Student: The target is a META domain-containing protein from Rhodobacterales. Its site mixes hydrophobic and acidic side chains on strands, beside loops bearing aromatic rings. How can a nanobody cover the greasy parts without stranding charged groups away from water?

The target sequence is MIRSALAVLLTVLALAGCRADETVTAYGGADKIWHLQSLDGDAFQATATLTFPEPGQISGQAPCNSFTATQSAPYPWFTTGPVASTRRACPALKAETAFLTALSEMSLVEVLGDTMILSNDAGRQMVFKAAS

The starting nanobody is EVQLVESGGGVVQPGRSLRLSCAASGFTISDYIMHWVRQAPGKGLEWIGNIMRSGKTFYNPSLKSLVTISRDDSTNTLYLQMNSLRAEDTAIYYCAKLRFSYDKGKPEKGAIYWGKGTLVTVSS

Predicted complex (target, then binder):
């Protein structure tokens, strides 16, 4: 006397509960600190990092300030939500503005080993390297 | 049917140059972002660079002075020029295509097409 309807329901719930993160965190973005190497083909002259601490989330260190944002687009799409940052002044503020502005304009993310590439259809590109 | 076929690999002496080709079929190469990637024995994938739909190129900063990417739209072929080759350049070299353009559709998991690879061995 097996309750087939109950077994089917439990199986469906288990599969629904296993629905995966579709963001970059599931495609090599997680568990790494991504260091900006170049912006539009030029070596980036300040220190900037980002991480994906949870699905749909960005956290990072811009040249002057820490910041967070959402990123809920499915891989390989990329969309930065509104940026929340601290408000420290420092000598690298022009570089920080360039970093955060470029990040907000990116629409595509590709993870190729320890390299992460953000790009958009306007021809802009940000190249990040993960620390081992 | 999308196909990417790399060629031009082989054994080459240190300090020499080599040009690799990636013949594309089933799509127009200039409609997509195209990448060169390599994998040295026992190592992970290393991104070499790409060429955007506009023709603008970007490179891994560690390789920028050593490599040049180009494409010939009339032959639907992607190229990688490598100069001053060293033993650490020994790897299988792949071209890669993004499965979709920006204005077509949503991506799928694992959405990059890879070529079959061509082996480059830099040995004296």
């Amino acid at each position: 006397m097996i309750r087939s309807a109950l077994a089917v329901l439990l199986t469906v719930l288990a599969l629904a509960g296993c629905r995966a993160d579709e963001t970059v965190t599931a495609y090599g973005g997680a568990d790494k600190i991504w260091h900006l190497q170049s912006l539009d083909g030029d070596a980036f002259q300040a220190t900037a990092t980002l991480t994906f601490p949870e699905p749909g989330q960005i956290s990072g260190q811009a040249p002057c300030n820490s910041f967070t944002a959402t990123q809920s687009a499915p891989y390989p799409w990329f969309t930065t939500g509104p940026v929340a940052s601290t408000r420290r002044a420092c000598p690298a503020l022009k570089a920080e503005t360039a970093f955060l502005t470029a990040l907000s304009e990116m629409s595509l993310v590709e993870v190729l080993g320890d390299t992460m590439i953000l790009s958009n259809d306007a021809g802009r590109q940000m190249v990040f390297k993960a620390a081992s | 049917e999308v196909q990417l076929v790399e060629s031009g690999g082989g054994v080459v002496q240190p300090g020499r140059s080599l040009r690799l080709s990636c013949a594309a079929s089933g799509f127009t190469i200039s409609d997509y972002i195209m990448h060169w990637v390599r994998q040295a024995p026992g190592k992970g994938l290393e991104w070499i660079g790409n060429i955007m739909r506009s023709g603008k190129t970007f490179y891994n900063p560690s390789l920028k002075s050593l490599v040049t990417i180009s494409r010939d739209d009339s032959t639907n072929t992607l190229y990688l020029q490598m100069n001053s080759l060293r033993a650490e350049d020994t790897a299988i070299y792949y071209c890669a295509k993004l499965r979709f353009s920006y204005d077509k559709g949503k991506p799928e998991k694992g959405a990059i097409y890879w070529g079959k690879g061509t082996l480059v061995t830099v040995s004296s």

Tutor: Every structure and outcome here is computed, and none reflects a measured affinity. Numbering runs sequentially along each chain, without an antibody scheme.

Initially, binder W47 lies on target L112, T115, I117 and V127, and binder F100 on target P76, W77 and L108. Binder H35 hydrogen-bonds to target E110, while binder R53 forms a salt bridge with target D121. Each mutant is built from and compared with the incumbent, the best design so far.

Student: What does G110->V do in the binder's CDR3?

Tutor: Predicted affinity is essentially unchanged, so glycine stays. Glycine grazes target Y27, whereas valine rests against target Y75, a trade with no evident benefit.

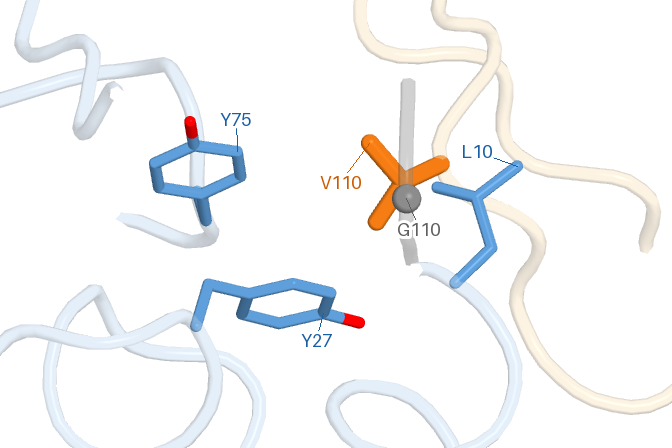
G110->V near target L10, Y27 and Y75, with the old binder overlaid on the new pose, the old residue gray, the new orange and the target's blue. Dashes in these pictures mark polar contacts in a single prediction; only those that persist from model to model count as bonds in the text.

Student: And G105->Y, in the same loop?

Tutor: It comes out level and is not kept. Glycine brushes target W77, and the much larger tyrosine finds no lasting partner.

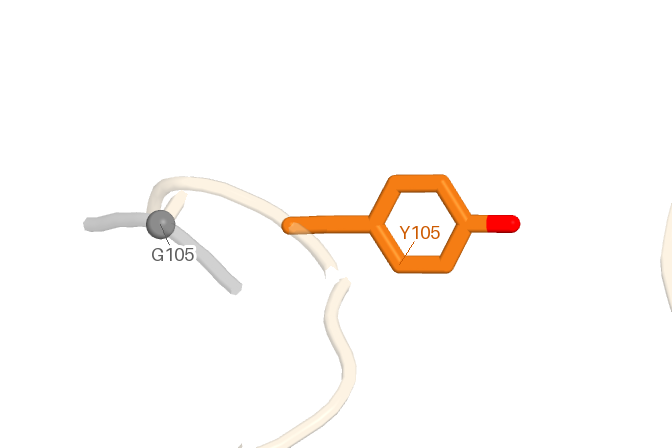
G105->Y, with no target residue near enough to draw.

Student: What about P107->Y together with A111->S?

Tutor: Predicted binding is stronger, and this mutant becomes the incumbent. Proline lies against target P76 and W77; tyrosine keeps W77 and reaches target A73 and P74. Serine skims target Y75, where alanine has no stable contact.

Nearby, binder K106 now meets target W77, the backbone of binder E108 hydrogen-bonds to that tryptophan, and binder G110 makes a backbone-to-backbone hydrogen bond with target Y75. CDR3 seems to settle differently, but neither substitution can be credited alone.

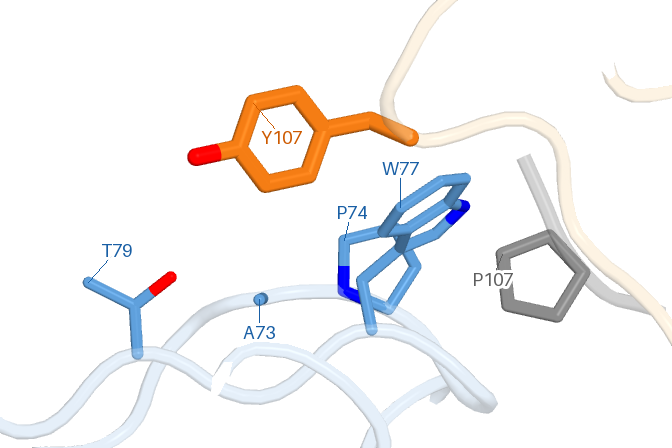
P107->Y near target A73, P74, W77 and T79, with the old binder overlaid on the new pose.

Student: How does N50->L fare in CDR2?

Tutor: Predicted affinity is far lower, so asparagine stays. It hydrogen-bonds to target Q125, which leucine's side chain cannot do. That may explain the loss, but the mutant cannot be placed reliably on the target, so its contacts are unknown.

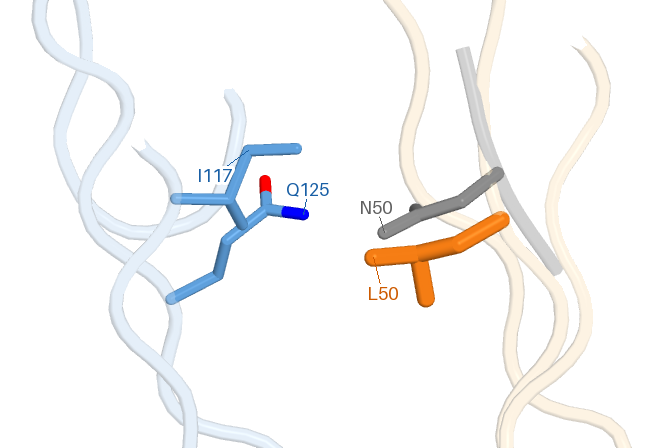
N50->L with target I117 and Q125.

Student: What happens with I112->H in CDR3?

Tutor: It comes out ahead in the prediction and is carried forward. Isoleucine contacts target L112. Histidine preserves that contact while also lying against target E110 and hydrogen-bonding to it, though binder K106 leaves target W77. A ring with polar nitrogens plausibly suits this border between a leucine and a carboxylate.

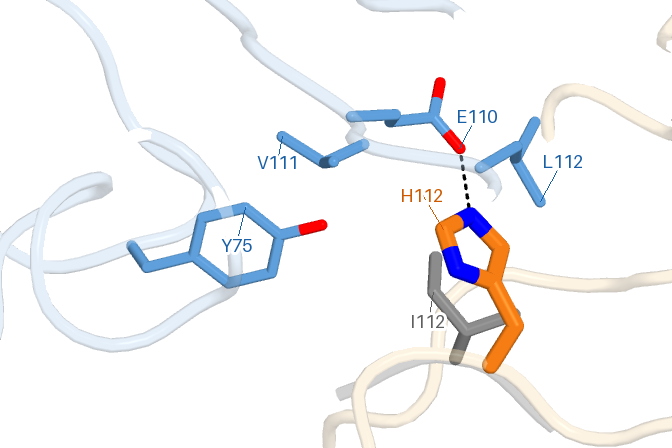
I112->H with target Y75, E110, V111 and L112.

Student: And removing a CDR3 hydroxyl with Y102->F?

Tutor: Predicted binding is about the same, and tyrosine remains. Although it touches the target in the starting design, it has no persistent contact in the incumbent, and neither does phenylalanine.

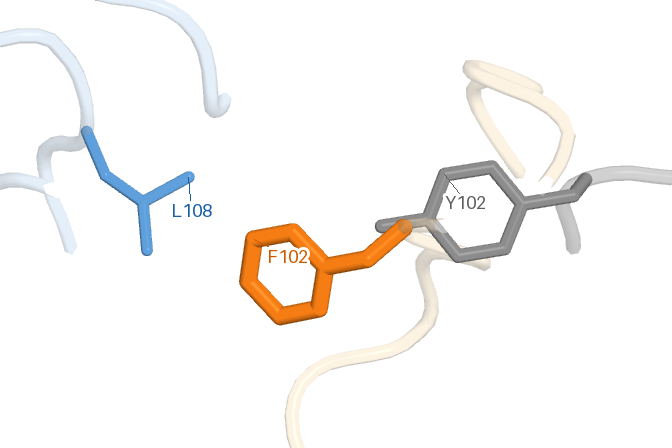
Y102->F near target L108, with the old binder overlaid on the new pose.

Student: What does I33->N do in CDR1?

Tutor: Predicted affinity increases greatly, giving a new incumbent. Both residues only graze target L108, E110 and S119, while binder K56 gains contact with target G123. These contacts do not explain so large an effect. Perhaps a small polar side chain is easier to accommodate beside the acid.

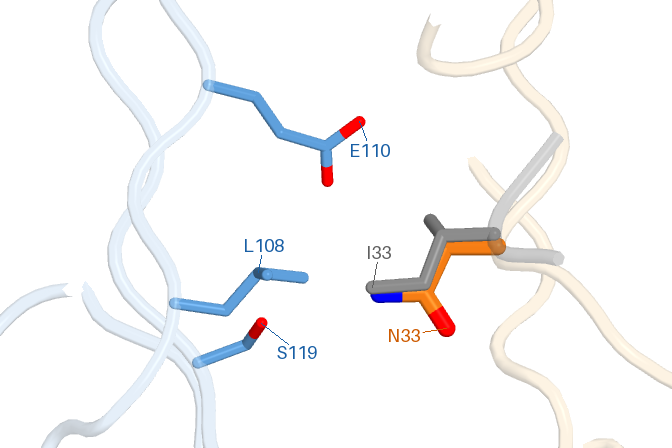
I33->N with target L108, E110 and S119.

Student: How about F58->H in CDR2?

Tutor: This mutant comes out behind in the prediction, so phenylalanine stays. Its ring covers target D40, G41 and Q125, whereas histidine misses G41. Binder N33 gains a hydrogen bond to target S119, but the fuller coverage apparently matters more.

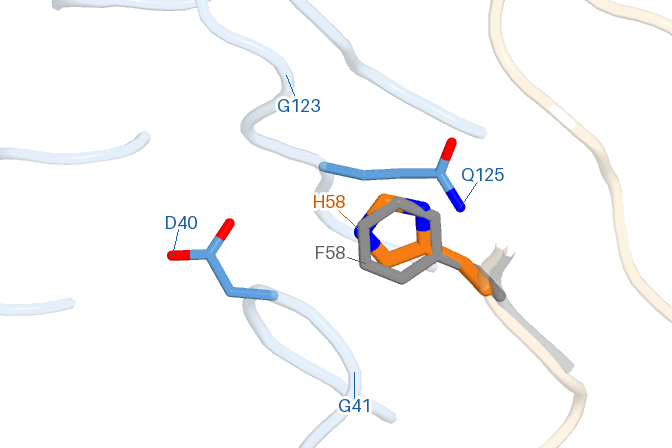
F58->H with target D40, G41, G123 and Q125.

Student: What follows from L98->D in CDR3?

Tutor: It is predicted to destabilize the complex severely and is dropped. Leucine nestles against target Y75, P76 and E110. Aspartate instead puts a negative charge near that glutamate, probably repelling it. Binder H35 also stops packing against target E110, binder K56 against target G123, and binder S111 loses its hydrogen bond to the backbone of target V111.

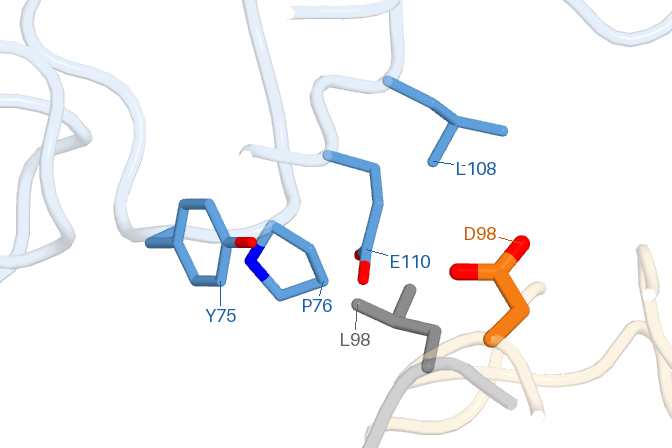
L98->D with target Y75, P76, L108 and E110.

Student: Back in CDR1, what about N33->Y?

Tutor: Predicted binding is weaker, and asparagine is retained. Where asparagine hardly touches, tyrosine leans on target L108 and hydrogen-bonds to target D121 and the backbone of target N120. However, binder H112 no longer packs against target E110. The added bulk may disturb a neighbor worth more than the new bonds.

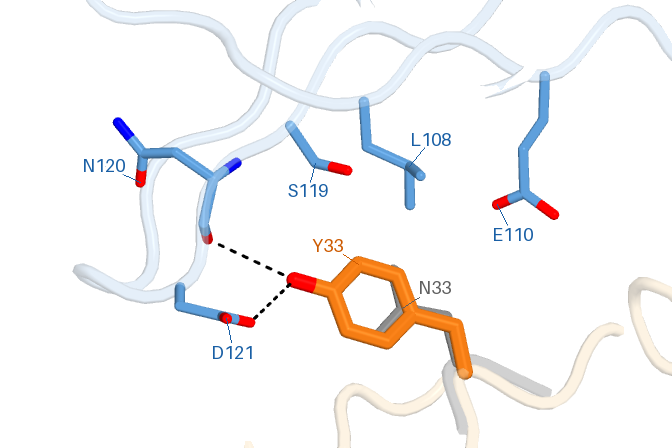
N33->Y with target L108, E110, S119, N120 and D121.

Student: And L98->F?

Tutor: Predicted affinity decreases sharply, so leucine stays. Phenylalanine keeps target P76 and E110 but exchanges target Y75 for L108. Binder H35 loses its packing with target E110, as does binder M52 with target G123. Binder K64 gains a salt bridge to target D42, and binder Y102 reaches target L108 and D121, without making up the difference. Shape seems to matter here as well as hydrophobicity.

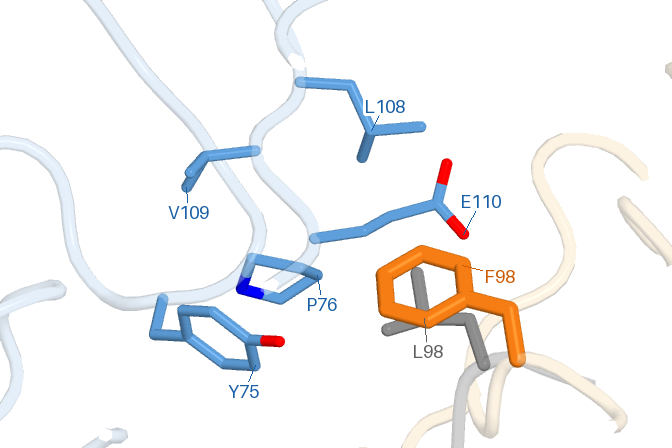
L98->F with target Y75, P76, L108, V109 and E110.

Student: What do Y102->D and K104->G do together in CDR3?

Tutor: The prediction is roughly a tie, and neither is adopted. Tyrosine now just brushes target W77, while lysine and both replacements lack steady contacts. This stretch seems to contribute little.

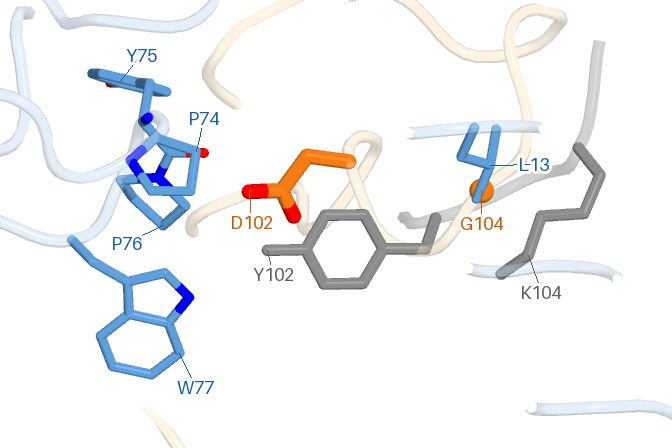
Y102->D and K104->G near target L13, P74, Y75, P76 and W77, with the old binder overlaid on the new pose.

Student: What if H112->I restores the binder's original residue?

Tutor: Predicted binding is much weaker, so histidine remains. Isoleucine still meets target L112 but gives up both the packing and the hydrogen bond with target E110. Binder S111 loses its bond to the backbone of target V111, although binder N33 gains one to target S119. The reversal supports the idea that the glutamate benefits from a polar partner here.

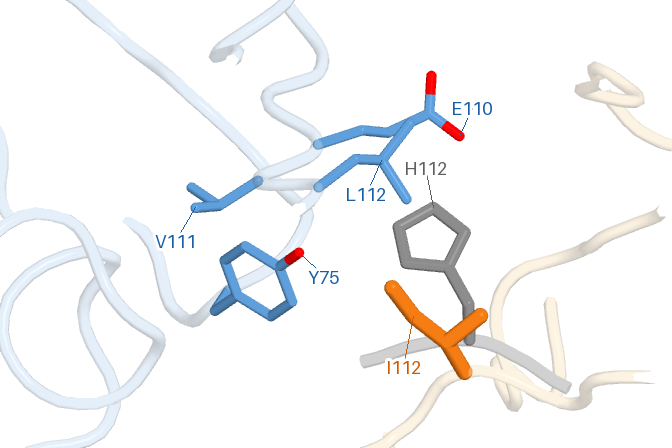
H112->I with target Y75, E110, V111 and L112.

Student: How does H35->I in CDR1 fare alongside A96->Y in CDR3?

Tutor: The pair comes out far behind in the prediction and is discarded. Histidine engages target E110 and L112, whereas isoleucine keeps only L112. Tyrosine, replacing an alanine that scarcely reaches that leucine, contacts both and supplies its own hydrogen bond to the glutamate.

Yet the pose shifts. Binder P61 meets target S38 and A43, and binder K64 pairs with target D42, while binder M52 and K56 lose their packing with target G123, and binder L98 with target Y75. Hydrogen-bond donors may not be interchangeable, though neither substitution can be blamed alone.

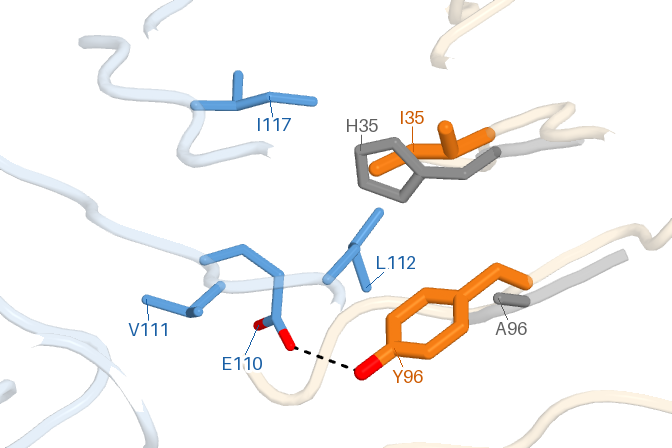
H35->I and A96->Y with target E110, V111, L112 and I117.

Student: What about a positive charge, with L98->K?

Tutor: Predicted affinity is much lower, and the incumbent stands. Lysine lies along target P76, L108 and E110 without forming a salt bridge. Leucine's contact with target Y75 disappears, as does the bond from binder S111 to the backbone of target V111. Aspartate, phenylalanine and lysine all lose that tyrosine contact, suggesting that leucine's particular fit is what counts.

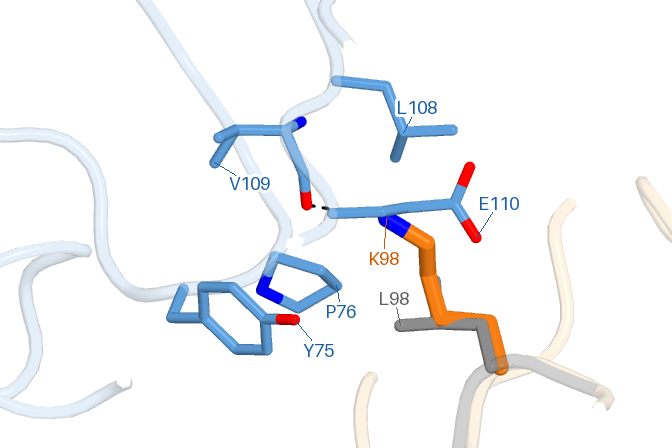
L98->K with target Y75, P76, L108, V109 and E110.

Student: Which design is best overall?

Tutor: The one carrying I33->N, P107->Y, A111->S and I112->H. Its predicted binding is far stronger than the starting design's, and its interface is modelled with confidence.

Its sequence is EVQLVESGGGVVQPGRSLRLSCAASGFTISDYNMHWVRQAPGKGLEWIGNIMRSGKTFYNPSLKSLVTISRDDSTNTLYLQMNSLRAEDTAIYYCAKLRFSYDKGKYEKGSHYWGKGTLVTVSS

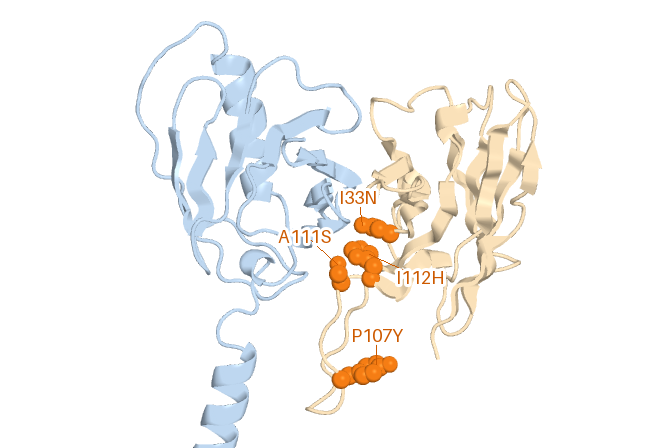
The whole final complex, with the target pale blue, the binder pale orange and side chains that differ from the start as orange spheres.

Student: So what does this target want from a binder?

Tutor: The predictions favor histidines at binder positions 35 and 112, each hydrogen-bonding to target E110 while covering target L112. Around them they favor hydrophobic packing: binder L98 against target Y75 and P76, and binder F58 over target D40, G41 and Q125. Binder W47 and W114 on the strands and F100 on target P76 and W77 add aromatic cover, though no mutant tests them.

Small polar residues are favored at binder N50, bonding to target Q125, and at binder N33, despite its light contact. Binder Y107 and S111 are supported only as a pair, with the serine finally bonding to target Y75 and the backbone of target V111. Binder R53 keeps its salt bridge to target D121.

The predictions argue against charge or an aromatic ring at binder position 98, aliphatic replacements for the hydrogen-bonding residues at 50 and 112, isoleucine or tyrosine at 33, and histidine at 58. They also give little reason to pursue extra contacts at the expense of those around target E110.